# Designing a Binder for a DUF3786 Domain-Containing Protein

Target, a DUF3786 domain-containing protein from Candidatus Bathyarchaeota archaeon: MVKLVNIRFFEGGQAHESFVRNGMKDRTSILKHISRREAEILAEALGGFFLDPPPIEDSSIEWAVAFQPVKNFKICYLMRRNEPEFEDELQILYDVEGTPFSIPAEDVADFTLLYANAMIYGVRNILGRKDIPGISRYL
Starting design, a 67-residue minibinder: MTEEESEKIFFRVIVLMAKLGASDVTEEEKEEIIRQIGEAFDELDEADRAYLGPFIRFVFRQWRRER

This is the structural model for those sequences.
Amino acid sequence: MVKLVNIRFFEGGQAHESFVRNGMKDRTSILKHISRREAEILAEALGGFFLDPPPIEDSSIEWAVAFQPVKNFKICYLMRRNEPEFEDELQILYDVEGTPFSIPAEDVADFTLLYANAMIYGVRNILGRKDIPGISRYL
Amino acid sequence: MTEEESEKIFFRVIVLMAKLGASDVTEEEKEEIIRQIGEAFDELDEADRAYLGPFIRFVFRQWRRER
């Protein structure tokens, strides 16, 4: 069973919503270029989880990857393929099923961007796709 | 150390943290991962250590089951 929430769920989350949205904009422009198979390879190599089936029943979702920085708390990255009508979107949701404590939204936001950076590093250095630009390893 | 080498060590720490958080890791495996995090962290330059330190402390607090 899963309990998917957006960042507003967490203590102070409303104040961090735009930070995550803005930070993920540049990261999405990079990560949208990988295929489902590539996302699976990255998840395995980086200590994440390839979610098959995706945690949301929606045919627009090509791939879903998660990372678990602490027990029972997963950061889920869902690649929505909306082109040509709309831009492809990397939707960020958090699985909090079984989380026994409150996590500050600042920490949630920071981990979200950190693992996105790890995936981008993996695109270039694990998948060898040097045609795709990198990003600063700092937030 | 080159910027490429520094970046590699930086993301090795992040990968190890992610593996430490996996659901089915045994206590023995956790201890080995924690040791490897410590070794990789000691190879980081000052800026990278300052940046990753808070993340590592957050994760290690969970490992110690203080929550």

Where does the binder sit? It lies on a largely greasy patch of the target. One target helix supplies D107, D110, F111, L114, Y115, N117, A118 and Y121. Around it lie A45 and L46, the loop residues G47 and G48, F49 and F67 on strands, the loop stretch Q68 to K71, and the chain end with R137, Y138 and L139. The binder meets this patch mainly with helix 1 and helix 3.

Nothing here has been tested in a laboratory: the structures are computed, and every effect on binding is a model's prediction. Each mutant is compared with the parent, meaning the best design so far, which at first is the starting design.

## 1. G21L/R67V

What happens when G21, at the end of the binder's helix 1, becomes leucine, and R67, its last residue, becomes valine?

The mutant is predicted to diminish binding, so the parent stays. G21 offers the target a backbone hydrogen bond to Q68. L21 keeps that bond and adds packing against V70, while residue 67 touches nothing before or after. Elsewhere, A18 loses Y115 and Y51 loses L139. Those losses may outweigh the new greasy contact, but the two edits cannot be separated.

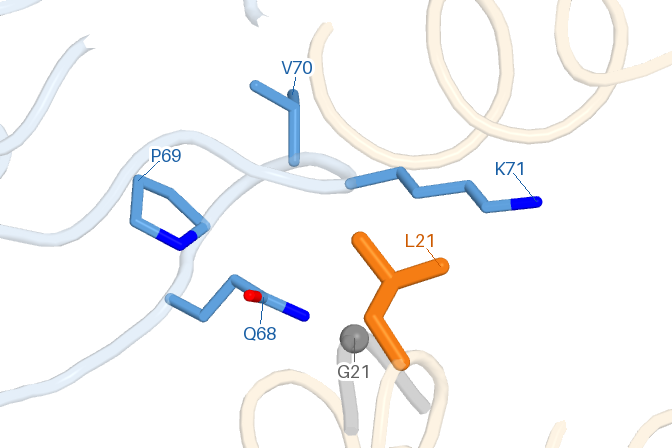
G21L on the binder, with the old side chain in gray, the new one in orange, and target residues Q68, P69, V70 and K71 in blue. Only one of the repeated predictions is pictured each time, with dashes for its possible hydrogen bonds; the description keeps to bonds found in a majority of the models.

## 2. D48S/F55N

Can two helix 3 residues, D48 and F55, be swapped for the small polar serine and asparagine?

Binding is predicted to diminish greatly, and the parent is kept. D48 forms a salt bridge with the target's R137 and a hydrogen bond to Y138; S48 keeps only the hydrogen bond. F55 packs against D110, F111 and L114, whereas N55 reaches only F111. The likely reason is the loss of both a charge pair and an aromatic anchor, in shares this mutant cannot reveal.

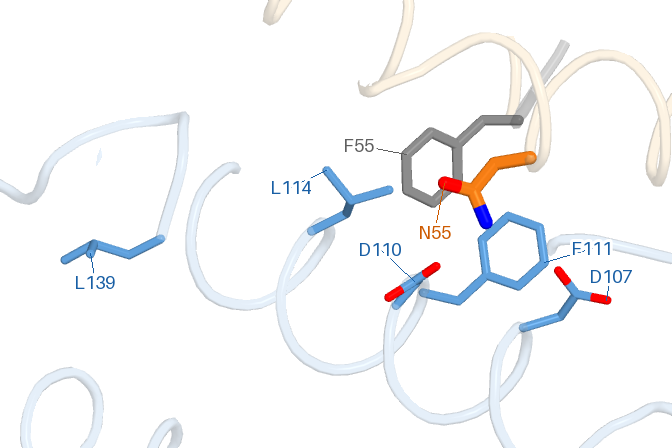
F55N on the binder, beside target residues D107, D110, F111, L114 and L139.

## 3. V15P/Q62A

What if V15, in the middle of helix 1, becomes proline while Q62, late in helix 3, becomes alanine?

This mutant, too, is predicted to diminish binding greatly, leaving the parent in place. P15 still packs on the target's L46, and A62 keeps V70 but loses F101. The wider changes are larger: E3 gives up its salt bridge with R137, F10 loses Y138 and F11 loses N117, although E7 picks up R124 and N125. Proline fits poorly inside a helix, so a disturbed helix 1 is a plausible cause.

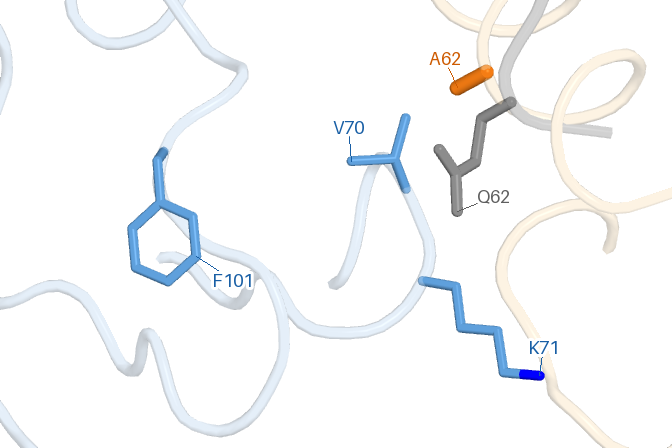
Q62A on the binder, beside target residues V70, K71 and F101.

## 4. F11N/F55R

Do the aromatic rings at F11 (helix 1) and F55 (helix 3) matter, if one becomes asparagine and the other arginine?

The prediction is diminished binding, and the parent does not change. F11 packs on N117, A118, Y121 and R137; N11 holds only Y121. R55 gains a salt bridge with the target's D110 and still touches F111, but loses L114. One well-placed charge pair apparently does not repay the greasy contact given up across the two positions.

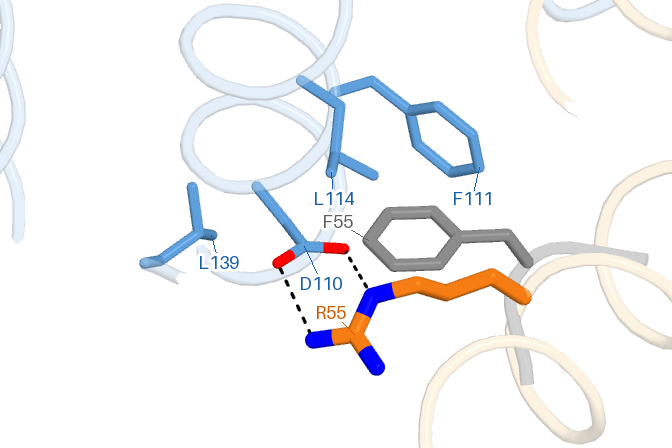
F55R on the binder, beside target residues D110, F111, L114 and L139.

## 5. E7L/Q62G

How does the design respond when E7 on helix 1 turns into leucine and Q62 on helix 3 into glycine?

Hardly at all: predicted binding stays about level, and the parent is retained. E7 packs on the target's Y121, and L7 covers both Y121 and R137. Glycine has no side chain to offer, so G62 has only marginal contact with V70 and F101. Nearby, W63 now reaches Q68 and D48 packs on R137. Gains and losses may simply offset each other.

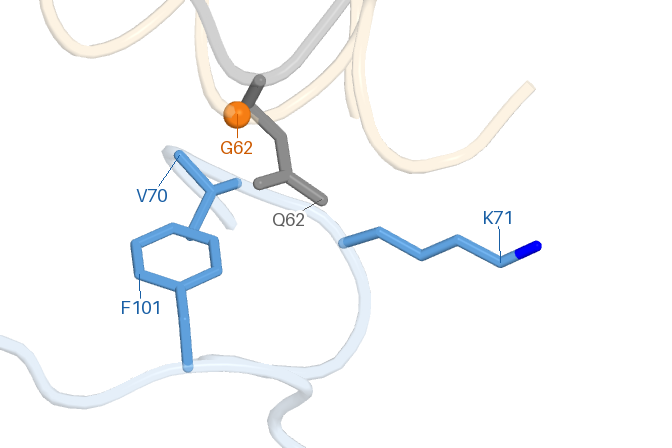
Q62G on the binder, beside target residues V70, K71 and F101.

## 6. F10M/K19R

Would methionine serve as well as phenylalanine at F10, with K19 further along helix 1 changed to arginine?

Predicted binding diminishes, so the parent carries on. F10 spans L114, R137 and Y138 on the target, while M10 holds only R137. R19 packs on G47 just as K19 does, and A18 loses Y115. Swapping a ring for a flexible chain probably costs contact here, though the second edit is not ruled out as a contributor.

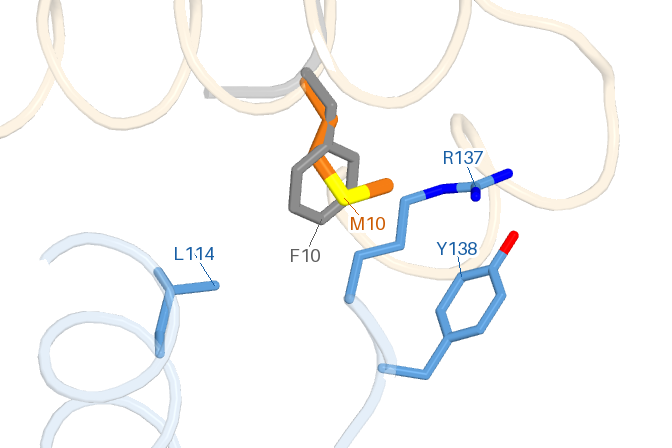
F10M on the binder, beside target residues L114, R137 and Y138.

## 7. A22R/Q62A

What does arginine do at A22, in the loop after helix 1, when Q62 again becomes alanine?

This mutant is predicted to boost binding and becomes the new parent. A22 makes only marginal contact with the target's F49 and Q68. R22 packs on F49 and hydrogen-bonds to the backbone of G48. A62 keeps the contacts of Q62, with V70 and F101. The new contacts at position 22 are the likeliest source of the gain, though the edits come as a pair. Q62A also appears in the failed V15P mutant, which makes the proline the stronger suspect there.

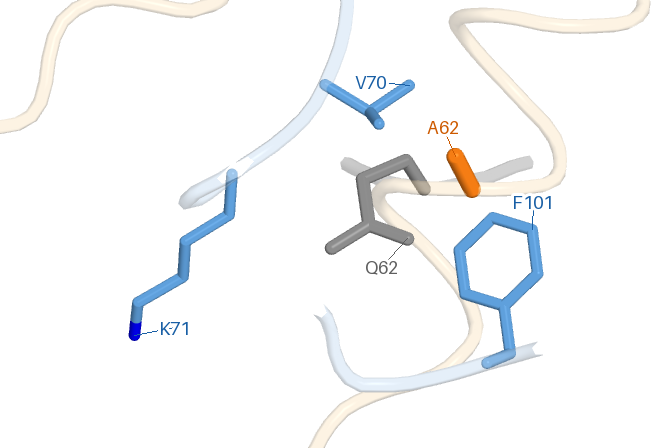
Q62A on the binder, beside target residues V70, K71 and F101.

## 8. K8R/A62G

Starting from the parent with R22 and A62, what follows if K8 on helix 1 becomes arginine and A62 becomes glycine?

Binding is predicted to hold about steady, and the parent stands. Residue 8 only grazes the target's Y121 in either form. G62 loses most of its hold on V70 and F101. R22 shifts, trading F49 for G47 and a salt bridge with E44, while W63 gains Q68. A18 loses Y115 and K19 loses G47. The contacts move in both directions, which is consistent with little net change.

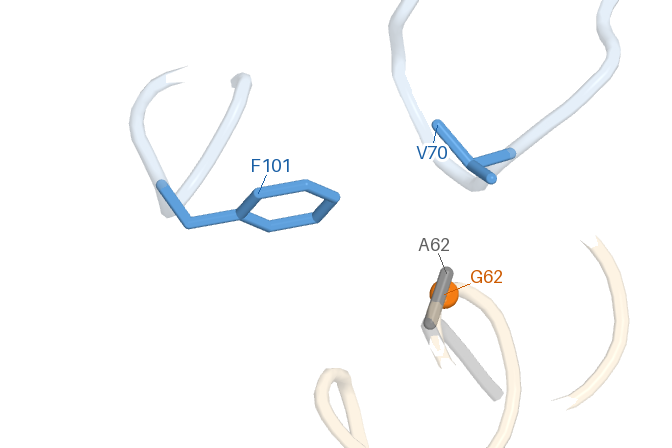
A62G on the binder, beside target residues V70 and F101.

## 9. F11L/F58Q

Can leucine replace the ring at F11, and glutamine the ring at F58 on helix 3?

The pair is predicted to diminish binding; the parent remains. L11 keeps A118 and Y121 and gains L46 and I126, but drops N117 and R137. Q58 gains a hydrogen bond to the target's D107 and still packs on D107 and F111, yet loses V70 and I103. The E3 salt bridge with R137 also disappears. A polar side chain probably suits the greasy surroundings of position 58 less well, but either edit could be at fault.

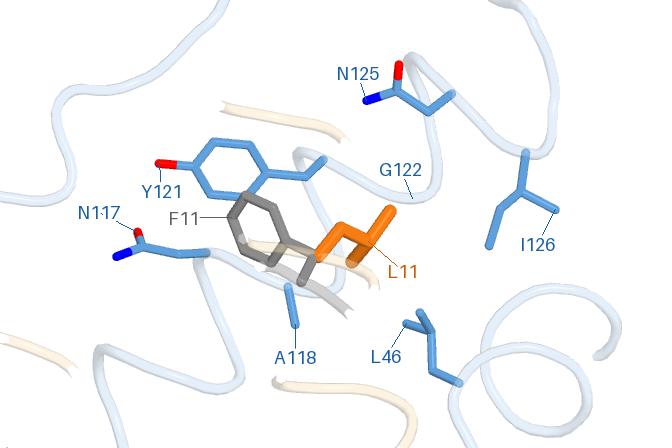
F11L on the binder, beside target residues L46, N117, A118, Y121, G122, N125 and I126.

## 10. R22Y/Y51W

What if the loop residue R22 becomes tyrosine and Y51, on helix 3, becomes tryptophan?

Predicted binding diminishes, and the parent is unchanged. Y22 still packs on F49, adds G47, and hydrogen-bonds to the backbone of G47 instead of G48. At position 51, the tyrosine packs on Y138 and L139 and hydrogen-bonds to the backbone of L139; W51 keeps only Y138. Since position 22 stays well engaged, the loss at 51 is the likelier problem, though this is not isolated.

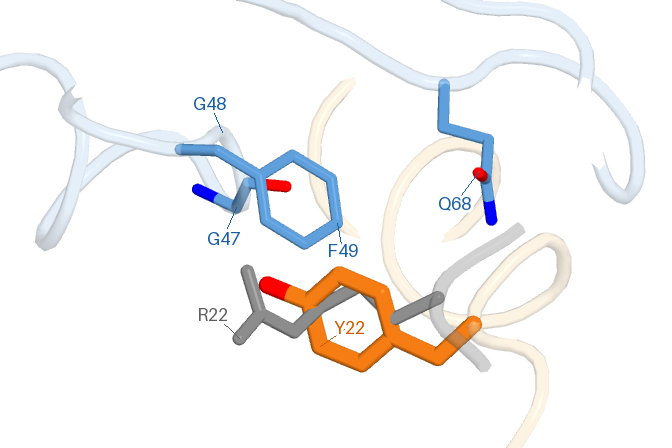
R22Y on the binder, beside target residues G47, G48, F49 and Q68.

## 11. V59I/W63D

Does it matter if V59 on helix 3 grows into isoleucine while nearby W63 becomes aspartate?

Barely: the prediction is essentially unchanged binding, and the parent is kept. V59 and I59 both pack on the target's F111, one greasy side chain standing in for another. Residue 63 has no steady contact as either tryptophan or aspartate. With the contacts so alike, a level result is unsurprising.

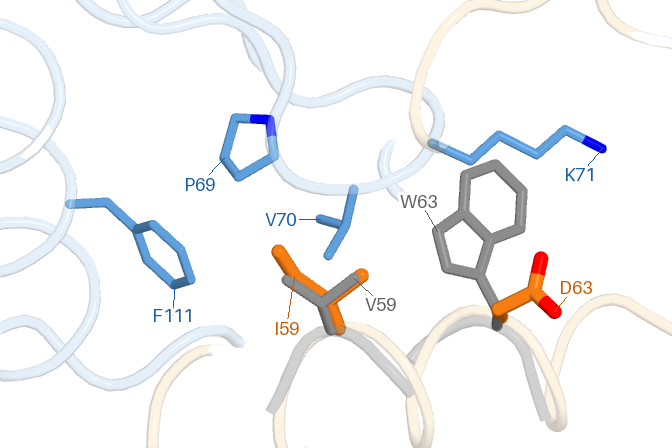
V59I and W63D on the binder, beside target residues P69, V70, K71 and F111.

## 12. V15A/F58M

How do smaller or more flexible greasy side chains fare, with V15 changed to alanine and F58 to methionine?

Binding is predicted to diminish, so the parent holds its place. A15 still packs on L46, though with less side chain to do it. F58 touches V70, I103, D107 and F111; M58 keeps all but V70. The edits shrink one greasy contact and remove a ring from another, and either may contribute.

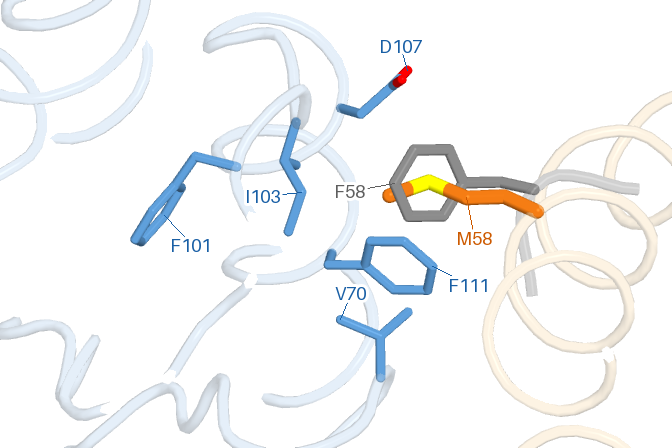
F58M on the binder, beside target residues V70, F101, I103, D107 and F111.

## 13. V15T/K19R

What if two helix 1 residues change together, V15 to threonine and K19 to arginine?

Predicted binding remains about the same, and the parent goes forward as it is. T15, similar in size to valine, still packs on the target's L46. R19 exchanges K19's packing on G47 for a hydrogen bond to the backbone of A45. Each position keeps a foothold on the target, which fits the flat outcome.

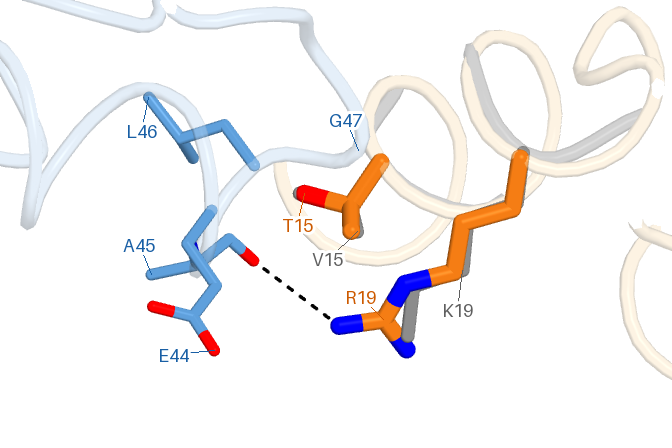
V15T and K19R on the binder, beside target residues E44, A45, L46 and G47.

## 14. I14T/L52F

Can I14, on helix 1, become threonine while L52, on helix 3, becomes phenylalanine?

The mutant is predicted to diminish binding, and the parent survives. T14 packs on L114 and Y115, as I14 does. L52 has slight contact with L114, and F52 has no steady contact at all. F10 even gains L114. These contacts do not explain the drop.

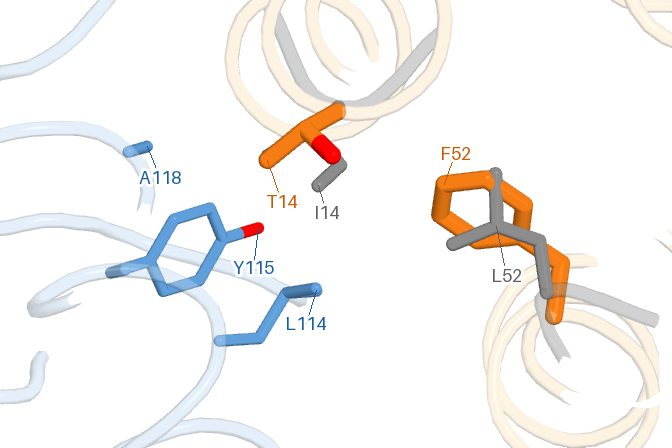
I14T and L52F on the binder, beside target residues L114, Y115 and A118.

## 15. E7F/R22S

What happens if E7 becomes phenylalanine and the loop's R22 is cut back to serine?

Binding is predicted to diminish greatly; the parent stays. F7 packs on Y121 and gains R137. S22, however, has no steady contact, losing both F49 and the hydrogen bond to the backbone of G48. Y51 also loses its hydrogen bond to the backbone of L139, and F11 loses R137. Serine is probably too short to do arginine's work at 22, but F7 may share the blame.

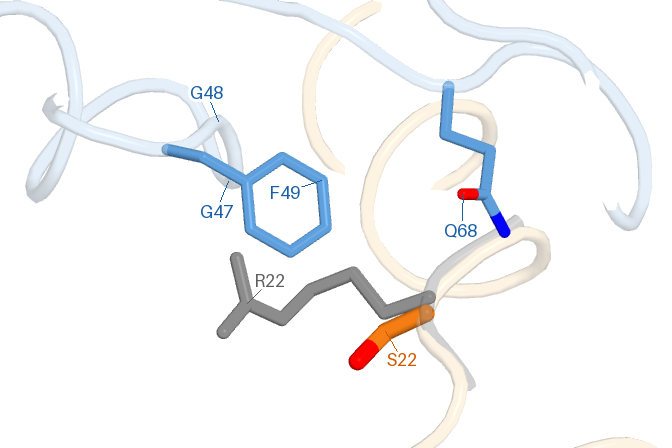
R22S on the binder, beside target residues G47, G48, F49 and Q68.

## 16. D48Y/V59N

Could a tyrosine take over from D48, with V59 changed to asparagine on the same helix?

Binding is again predicted to diminish greatly, and the parent is retained. D48 has a salt bridge with R137 and hydrogen bonds to Y138; Y48 merely packs on R137. N59 swaps packing on F111 for a hydrogen bond to the backbone of P69. F10 also loses R137 and Y138. Losing the negative charge beside R137 is a likely cause, with the polar residue at 59 a possible second.

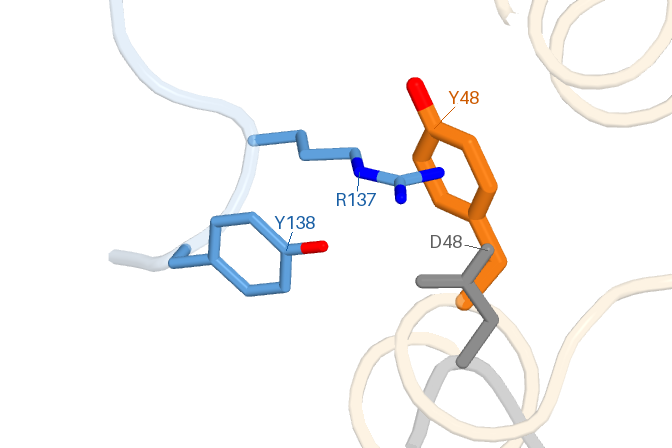
D48Y on the binder, beside target residues R137 and Y138.

## 17. I14D/E43R

What if I14 becomes aspartate, and E43, on helix 2 and away from the target, becomes arginine?

This mutant is predicted to boost binding, and it replaces the parent. D14 still packs on L114, and its backbone now hydrogen-bonds to Y115. A18 gains a backbone hydrogen bond to Y115 as well, and F10 regains L114. Residue 43 has no steady contact in either form. The added hydrogen bonds may explain the gain, but a part for E43R cannot be excluded.

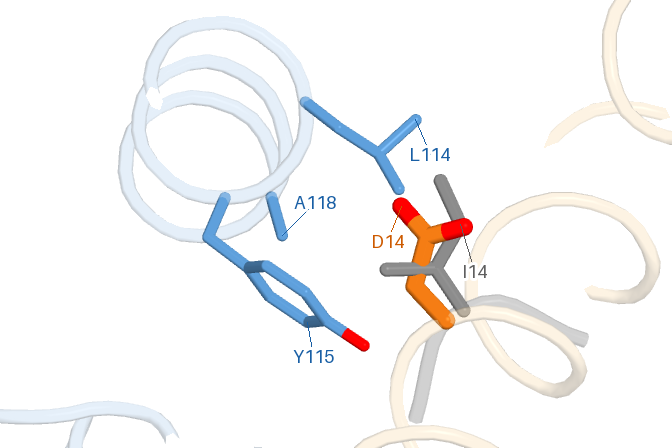
I14D on the binder, beside target residues L114, Y115 and A118.

The overall best is therefore the starting design with I14D, A22R, E43R and Q62A, predicted to bind better than the start: MTEEESEKIFFRVDVLMAKLGRSDVTEEEKEEIIRQIGEAFDRLDEADRAYLGPFIRFVFRAWRRER

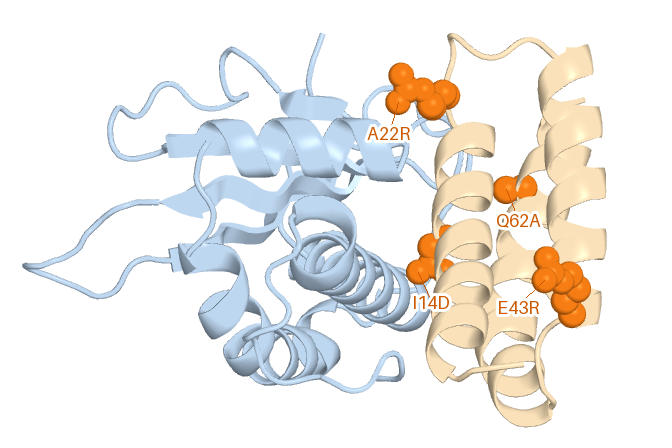
The whole final complex, with the target in pale blue, the binder in pale orange, and side chains that differ from the start as orange spheres.

## What does this target want from a binder?

The predictions favor aromatic side chains at 10, 11, 55 and 58, set against the greasy helix around F111, L114, A118 and Y121. Every replacement tried there lowers predicted binding, whether polar, charged or merely more flexible, though always alongside another edit. Extra polar bonds at 55 and 58 do not rescue those mutants.

Near the chain end, they favor an acid at 48 to pair with R137; both mutants lacking it fall sharply, again with a second edit present. Keeping tyrosine at 51, for Y138 and the backbone of L139, looks prudent on the evidence of one paired mutant.

At 22, a long side chain that reaches F49 and the glycine backbone looks best. Arginine arrives with a gain, and serine with a steep loss. At 14, aspartate comes with a gain and threonine with a loss, for reasons the contacts only partly show.

Other positions are more forgiving. Position 62 tolerates alanine or glycine, and 59 accepts valine or isoleucine, while asparagine there is doubtful. Position 15 takes valine or threonine, but proline inside that helix is best avoided.